The target is the PTS EIIA type-2 domain-containing protein from Devosia.

Target sequence: MNIAELLRPENVLVDLDASSKPQLLQQLAERAARATGLDQAAVFNGLSHRETLGSTGIGQGIAIPHSAPAGLATPFALLARTTRPVEFDAVDDRPVDLVFLLLSPADRTSHLKALSVVSRQLRSAGVTERLRRARTAAEMYAAMTGE

Starting nanobody, numbered sequentially along the chain: QVQLQESGGGLVQPGGSLRLSCAASGFTILYVQMYWVRQAPEKGLEWVSTILALLDITYYKDSVKGRFTVSRDNAKNTLYLQMNSLKPEDAAQYYCAKRFGGFFGKRRGPLDFDYRGQGTQVTVSS

Modelled complex:
């Protein structure tokens, strides 16, 4: 499994404007619902519930909000860079500016595999630097997929 | 009913090793950001180490980096702290801890935990 199997180019956002963690999750849920046909409130509630178990902010300005909503047949991913850092209660108390949303079918093994691949890529040398320097969604996509 | 039970403490000589365990019940440890903290006599609580939910990403206090390793066994729902090259300054009551994550913009202090166990004592004598 690789990132290109999870992330489509049209689901890369260069300048996502959000003023708070809830607003950021709301915007992610809205876009995911539009792309997948899932109910937006259900997606938001799943993401919010997951955050109550411990922030998905993994440090160094990166968050990986994720959920396994009912009715999803294939994984959905969205990569976003925010216009300004958003407070996310991340492990290192740094606000986040890079967000990778992952929605997975209710197969726990596939969900954990996808999370592992995504987190490893976002911790790879130089990837976050390229993501932050990117001027277009195409540049962000290339940075995340290893092109 | 969240419960955390630490064990594995004891008396060790400087340079020795111990492995602490934290058995968790009432929640699934894989899905929770977990912490090791410690408290020496007449001192405040001190952060030692953190492991992220779902990810094997770990963080350590500078003074323990390279000597301590946090890990978890998801099948046993247990958190571990492997402590090597122990020093007298590592002597303390050790606790595992969890807290609910900040939600909807709420911020919590770095040692503001919802749950911790009764702790296990580590004594390092020269």
């Amino acid at each position: 499994m690789n990132i290109a199997e999870l992330l489509r180019p049209e689901n890369v956002l260069v300048d996502l404007d959000a003023s708070s963690k809830p607003q950021l999750l709301q915007q992610l849920a809205e876009r995911a619902a539009r792309a997948t046909g899932l109910d937006q409130a259900a997606v938001f509630n799943g993401l919010s519930h997951r955050e109550t178990l411990g922030s998905t902010g993994i440090g160094q300005g990166i968050a990986i909000p994720h959920s396994a909503p009912a009715g999803l047949a294939t994984p959905f991913a969205l990569l976003a860079r925010t216009t300004r850092p958003v407070e996310f209660d991340a492990v290192d108390d740094r606000p986040v500016d890079l967000v990778f949303l992952l929605l997975s079918p209710a197969d726990r093994t596939s969900h954990l595999k996808a999370l592992s691949v995504v987190s490893r890529q976002l911790r790879s040398a130089g990837v976050t630097e390229r993501l932050r320097r990117a001027r277009t969604a195409a540049e962000m996509y290339a940075a995340m997929t290893g092109e | 009913q969240v419960q955390l039970q630490e064990s594995g403490g004891g008396l060790v000589q400087p340079g020795g090793s111990l492995r602490l365990s934290c058995a968790a019940s009432g929640f699934t440890i894989l899905y929770v950001q977990m912490y090791w903290v410690r408290q020496a006599p007449e001192k405040g609580l001190e952060w030692v180490s953190t492991i992220l939910a779902l990810l094997d990403i770990t963080y350590y206090k500078d003074s323990v980096k390279g000597r301590f390793t946090v890990s978890r066994d998801n099948a046993k729902n247990t958190l571990y702290l492997q402590m090597n090259s122990l020093k007298p300054e590592d002597a303390a009551q050790y606790y595992c801890a969890k807290r609910f994550g900040g939600f909807f913009g709420k911020r919590r202090g770095p040692l503001d935990f919802d749950y911790r166990g009764q702790g296990t004592q580590v004594t390092v004598s020269s």

All structures and binding outcomes described here were computed, and none was measured.

## Design 1: L55F

The substitution L55F, in the binder's CDR2, improved predicted binding over the starting sequence. Leu55 had only grazed the target's Ile58, Leu115 and Ser119, whereas Phe55 packed against these residues and also reached Ile64 and His66. The larger ring probably filled this mostly hydrophobic patch more completely. This design became the template, the best sequence so far and the basis for the next comparison.

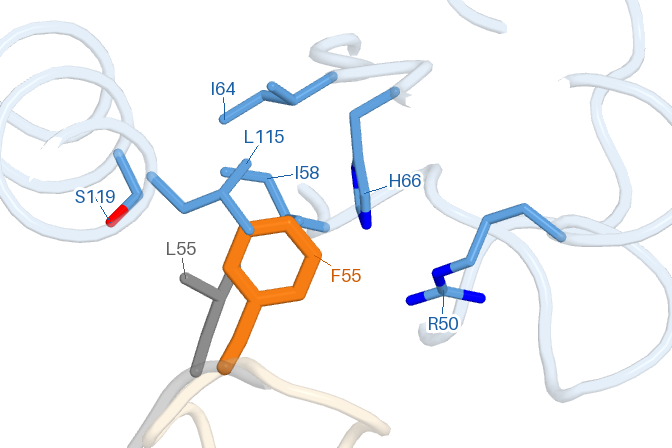
L55F, with the old side chain in gray, the new one in orange, and target residues including Ile58, Ile64, His66 and Leu115 in blue. The close-ups each come from a single predicted structure, whose polar contacts are dashed; the text follows the consensus of the predictions, so the two can differ.

## Design 2: A53F, F55T and F104H

Combining A53F and F55T in CDR2 with F104H in CDR3 made predicted affinity far lower. In the template, the binder's Ala53 backbone had hydrogen-bonded to target Arg50, Phe55 had occupied the patch around target Ile58, and Phe104 had rested against target Pro22 and Phe44. The variant could not be placed reliably on the target, so its contacts were unknown. Losing the ring at position 55 was a plausible cause, but the substitutions were not tested separately. The template was kept.

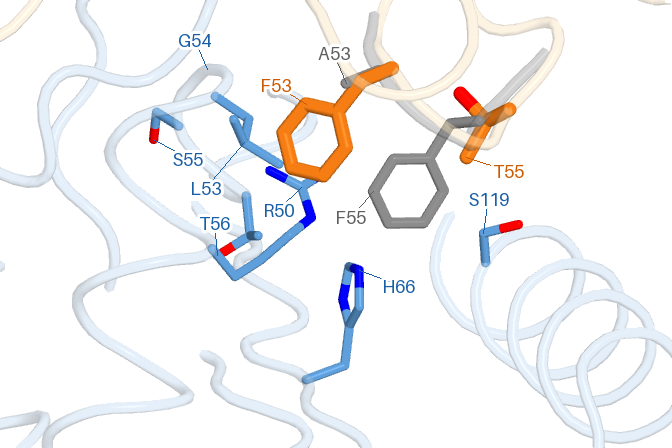
A53F and F55T, laid onto the template's pose, near target Arg50, Leu53, His66 and Ser119.

## Design 3: L54E

With L54E in CDR2, the modelled interface improved greatly. Leu54 had lain against the target's Arg50 and His66, with no polar group to offer either. Glu54 formed a salt bridge with Arg50 and a hydrogen bond to His66, while packing against His66, Leu112 and Leu115. An acid appeared to suit this site because it matched the charge without giving up packing.

Nearby contacts rearranged. Binder Tyr31, for example, lost its hydrogen bond to target Arg108 and settled against Arg50 and Leu53, and the backbone bond from binder Ala53 to Arg50 disappeared. L54E was carried forward.

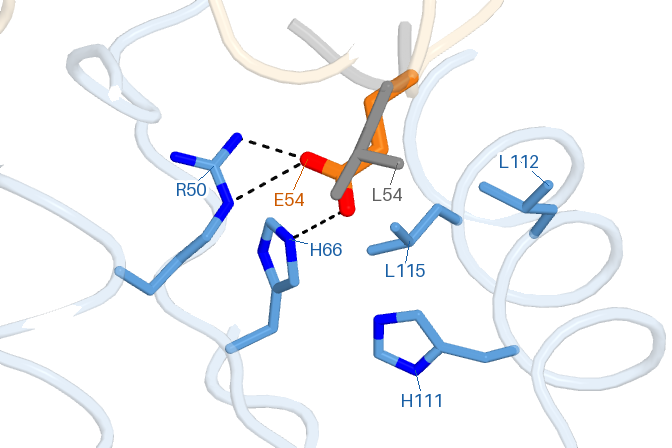
L54E with target Arg50, His66, Leu112 and Leu115.

## Design 4: Q33L

The predicted effect of Q33L, in CDR1, was negative. Gln33 had both packed against target Val91 and hydrogen-bonded to the backbone of target Asp89. Leu33 retained only the packing, which suggested that the glutamine amide mattered beside this target loop. Gln33 stayed in the template.

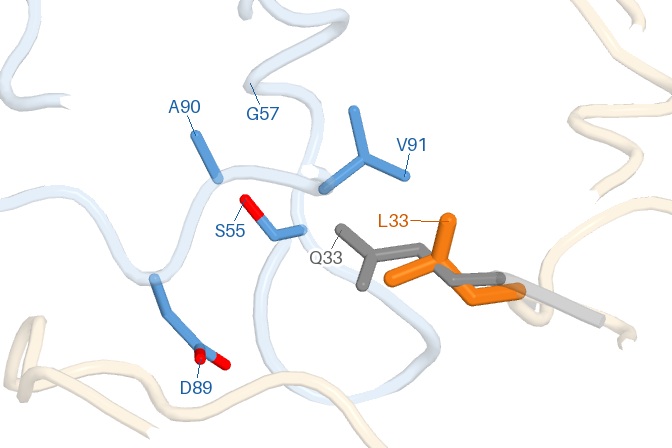
Q33L beside target Ser55, Asp89 and Val91.

## Design 5: Y59F, G101E and G105V

When Y59F in CDR2 was joined by G101E and G105V in CDR3, the modelled interface deteriorated sharply. Phe59 lay against target Val91 but lacked the hydroxyl for Tyr59's hydrogen bond to the target's Ile58 backbone. Gly101 had skimmed the target from Glu51 to Ser55 and at Asp89, while Glu101 packed against Gly54. Gly105 had lightly touched target Lys21 and the Glu87 to Asp89 loop, but Val105 made no lasting contact.

The binder also lost Arg99's salt bridge to target Asp93 and Gly102's backbone bonds to Lys21 and Asp89. Added bulk and a negative charge near the target's acids may have displaced CDR3, although no single substitution could be blamed. None was retained.

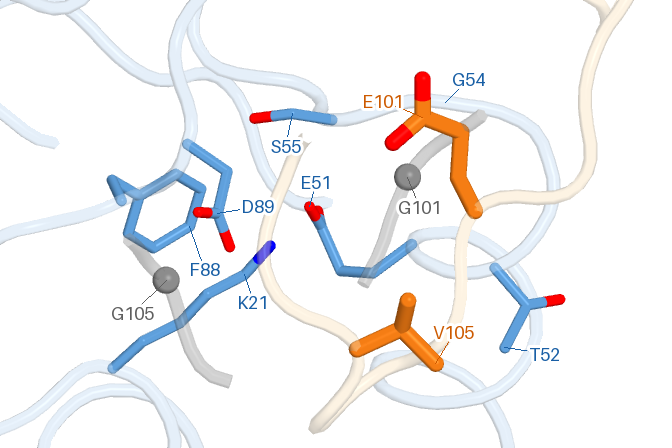
G101E and G105V among target Lys21, Glu51, Gly54, Phe88 and Asp89.

## Design 6: D56N

D56N in CDR2 left predicted binding essentially unchanged. Both the acid and the amide merely brushed target Ser116, so the charge seemed to contribute little. A hydrogen bond from the binder's Phe55 backbone to target Ser119 was lost without evident cost. The template kept Asp56.

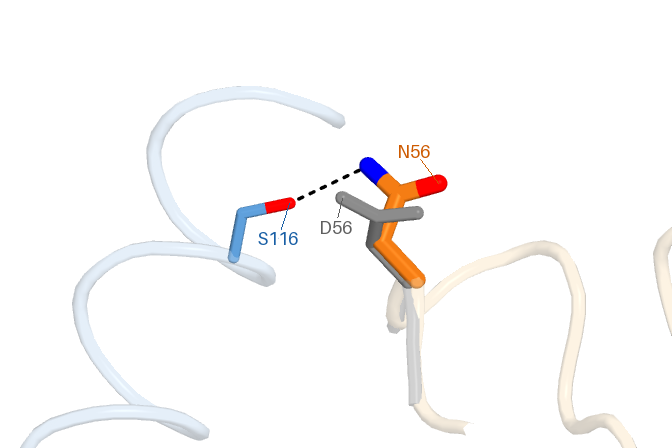
D56N next to target Ser116.

## Design 7: V32G

The CDR1 substitution V32G was expected to enhance affinity. Local contacts explained little: Val32 had been in slight contact with target Leu53 and Gly54, and Gly32 added only a faint touch on Arg50. Elsewhere, however, binder Gln33 and Lys98 gained hydrogen bonds to the target backbone at Ser55 and Leu53, respectively, and binder Asp56 gained a salt bridge with target Arg120. Removing the side chain may have given the neighboring loops the room or flexibility to seat better. Gly32 entered the template.

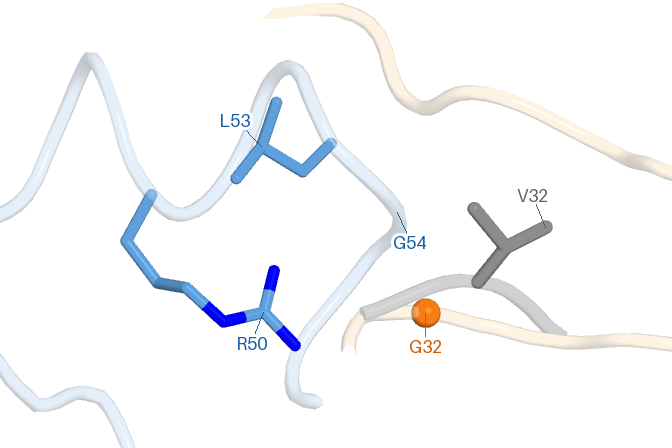
V32G with target Arg50, Leu53 and Gly54.

## Design 8: R107P

For R107P in CDR3, the predicted effect was roughly neutral. Arg107 had formed a salt bridge with target Glu87, and had packed against Asp93 while hydrogen-bonding to its backbone. Pro107 simply rested on Glu87, but binder Gly105 gained a main-chain hydrogen bond with target Phe88. That bond, or a stiffer loop, perhaps offset the lost charge pairing. The template stayed as it was.

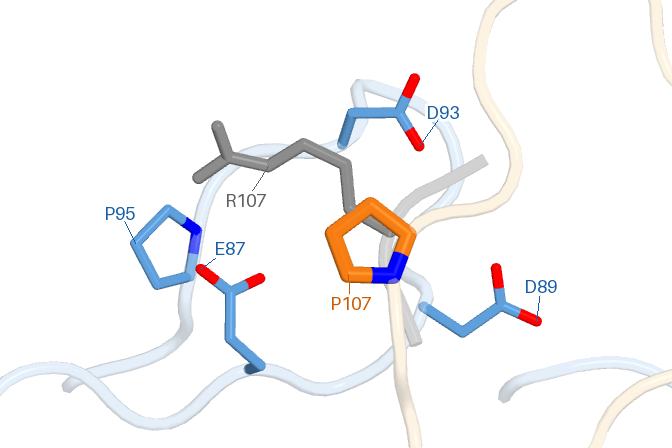
R107P near target Glu87, Asp89 and Asp93.

## Design 9: F103L, F104D and R107P

With F103L, F104D and R107P together in CDR3, predicted affinity was higher. Leu103 kept Phe103's packing against target Pro22 and Ser48 but gave up Leu25 and Phe44. Phe104 had also leaned on Pro22, whereas Asp104 sat loosely near target Lys21 and Asp89. Pro107 exchanged the arginine's polar bonds for packing against target Glu87 and Asp93.

New main-chain hydrogen bonds joined binder Gly102 to target Glu51 and binder Gly105 to target Phe88, and binder Tyr31 reached target His66. The gain may therefore have come from a better-fitting loop. Since R107P alone had been neutral, one or both of the other substitutions were probably needed. All three were carried forward.

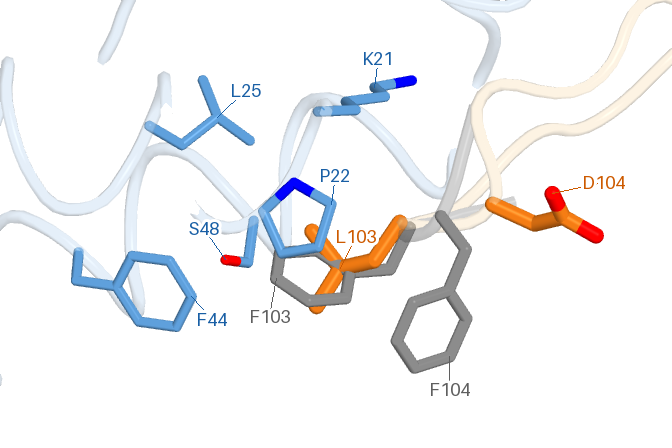
F103L and F104D beside target Lys21, Pro22, Leu25, Phe44 and Ser48.

## Design 10: Y31F

After Y31F in CDR1, predicted affinity was about the same. Phe31 packed against target Arg50, Leu53 and His66 just as Tyr31 had, implying that the hydroxyl was dispensable. Tyr31 remained in the template.

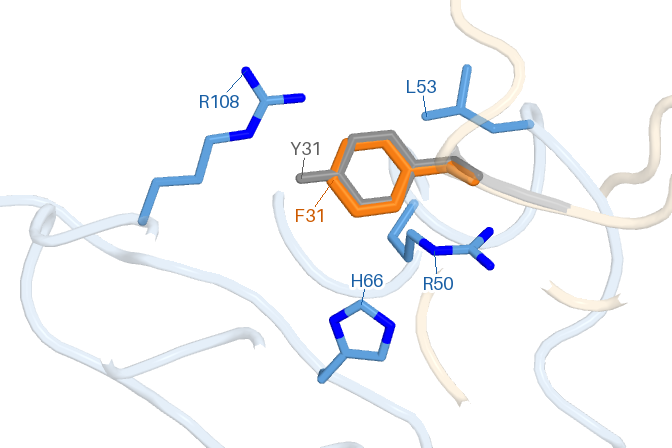
Y31F with target Arg50, Leu53, His66 and Arg108.

## Design 11: G32A

G32A added a methyl group in CDR1, and predicted binding was greatly reduced. Of Gly32's light contacts with target Arg50, Leu53 and Gly54, Ala32 kept only the one with Leu53. Its neighbors lost packing as well: binder Leu30 with target Leu112, and binder Tyr31 with target Arg50 and His66. Gains elsewhere, such as binder Leu103 against target Thr52, did not compensate.

Both alanine and valine had now fared worse than glycine, suggesting that the position needed either the space or the backbone freedom that glycine provides. Gly32 was kept.

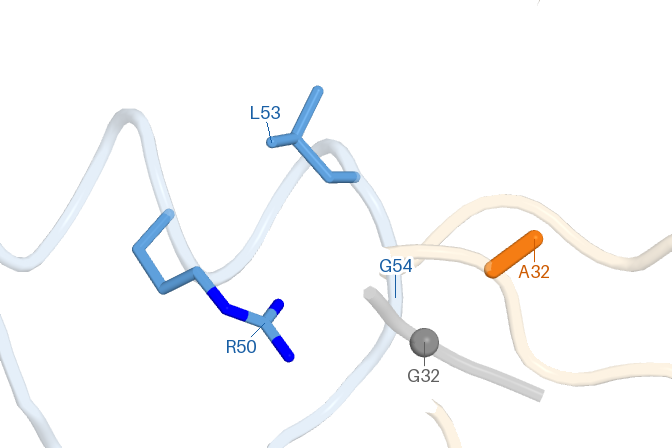
G32A near target Arg50, Leu53 and Gly54.

## Design 12: D56N

Tried on the newer template, D56N had no appreciable predicted effect. Asn56 now hydrogen-bonded to target Ser116, which Asp56 had only grazed. Such a bond may be worth little if it just replaces one to water. The substitution was not adopted.

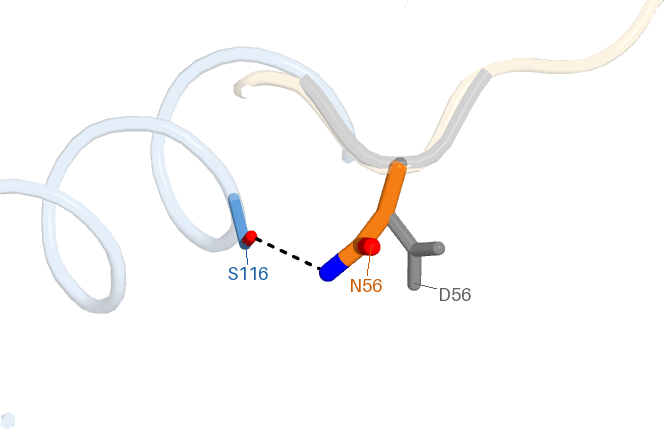
D56N and target Ser116.

## Design 13: Y31L

The modelled interface neither improved nor deteriorated appreciably with Y31L in CDR1. Leu31 held on to target Leu53 but lost the ring's packing against Arg50 and His66, and the backbone bond from binder Gly109 to target Asp93 also disappeared. Tyrosine, phenylalanine and leucine all reached Leu53, so that hydrophobic contact may have been sufficient. The template retained Tyr31.

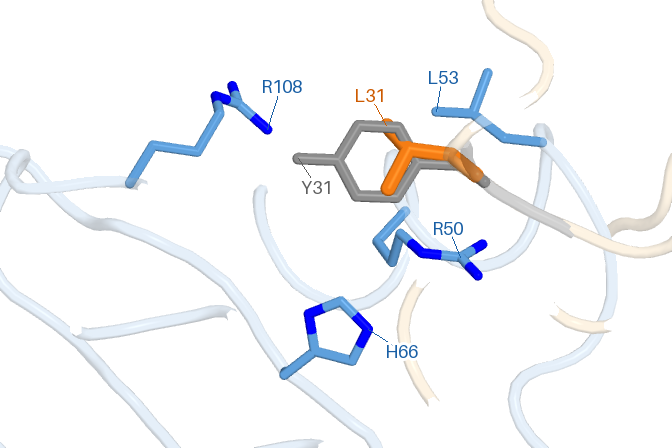
Y31L among target Arg50, Leu53, His66 and Arg108.

## Design 14: G105L

With G105L in CDR3, predicted binding was about unchanged. Gly105's main-chain bonds with target Phe88 and Asp89 gave way to leucine packing against those residues, Lys21 and Glu87. Binder Leu103 gained packing too, while binder Arg99, Pro107 and Gly109 lost their interactions with target Asp93. The new packing apparently balanced these losses, so glycine was not essential here in this template. G105L was not carried forward.

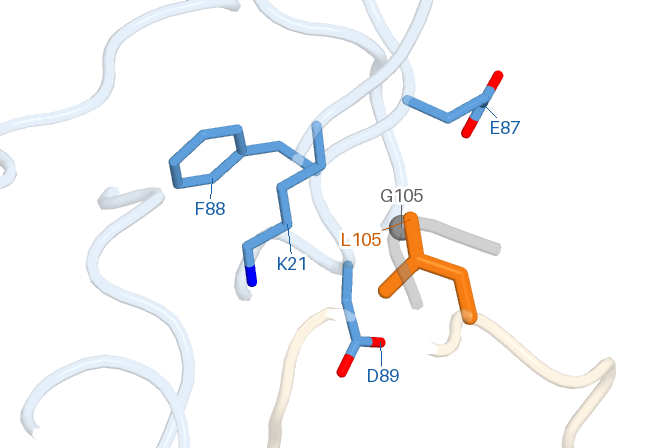
G105L beside target Lys21, Glu87, Phe88 and Asp89.

## Design 15: L30W

L30W in CDR1 was expected neither to enhance nor to reduce affinity. Trp30 lay against target Leu112, as Leu30 had, and the larger side chain found no new partner. The template kept Leu30.

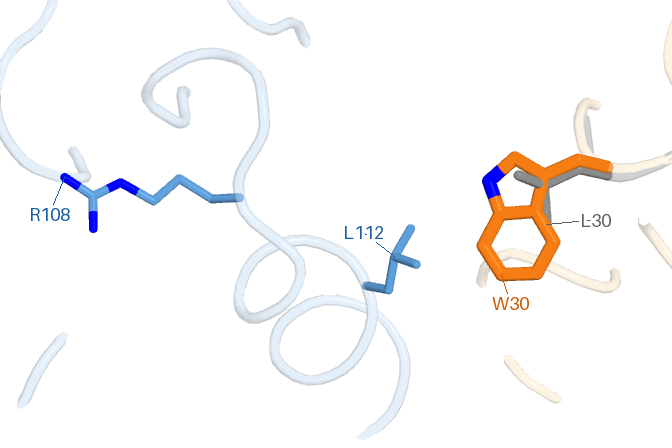
L30W with target Arg108 and Leu112.

## The best design and what the predictions favor

Design 9 was the best overall, with a confidently modelled interface and far higher predicted affinity than the start. It carried V32G, L54E, L55F, F103L, F104D and R107P.

Final sequence: QVQLQESGGGLVQPGGSLRLSCAASGFTILYGQMYWVRQAPEKGLEWVSTILAEFDITYYKDSVKGRFTVSRDNAKNTLYLQMNSLKPEDAAQYYCAKRFGGLDGKPRGPLDFDYRGQGTQVTVSS

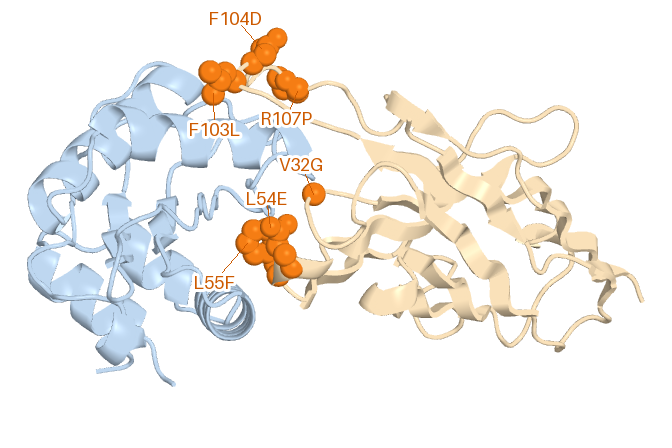
The whole final complex, with the target in pale blue, the binder in pale orange and the side chains that differ from the start as orange spheres.

In CDR2, the predictions favor an acid at binder position 54, facing target Arg50 and His66, and an aromatic ring at 55, against target Ile58, Ile64 and Leu115. In CDR1, they favor glycine at 32 and a glutamine at 33 that can bond to the target backbone. Binder Leu52, Ile57 and Tyr59 also met the target around Ile58, though none was varied alone.

In CDR3, they favor Leu103, Asp104 and Pro107 as a set. This loop engaged the target largely through the backbones of Gly101, Gly102, Gly105 and Gly109, while Arg99 paired with target Asp89 and Asp93. Binder positions 30 and 31 accepted the other hydrophobic residues tried, 56 accepted asparagine and 105 accepted leucine, all without predicted gain.

The predictions argue against a side chain at 32 and against leucine in place of the favored residues at 33, 54 or 55. They also disfavor A53F with F55T and F104H, and Y59F with G101E and G105V, although the responsible members of each combination remained unidentified.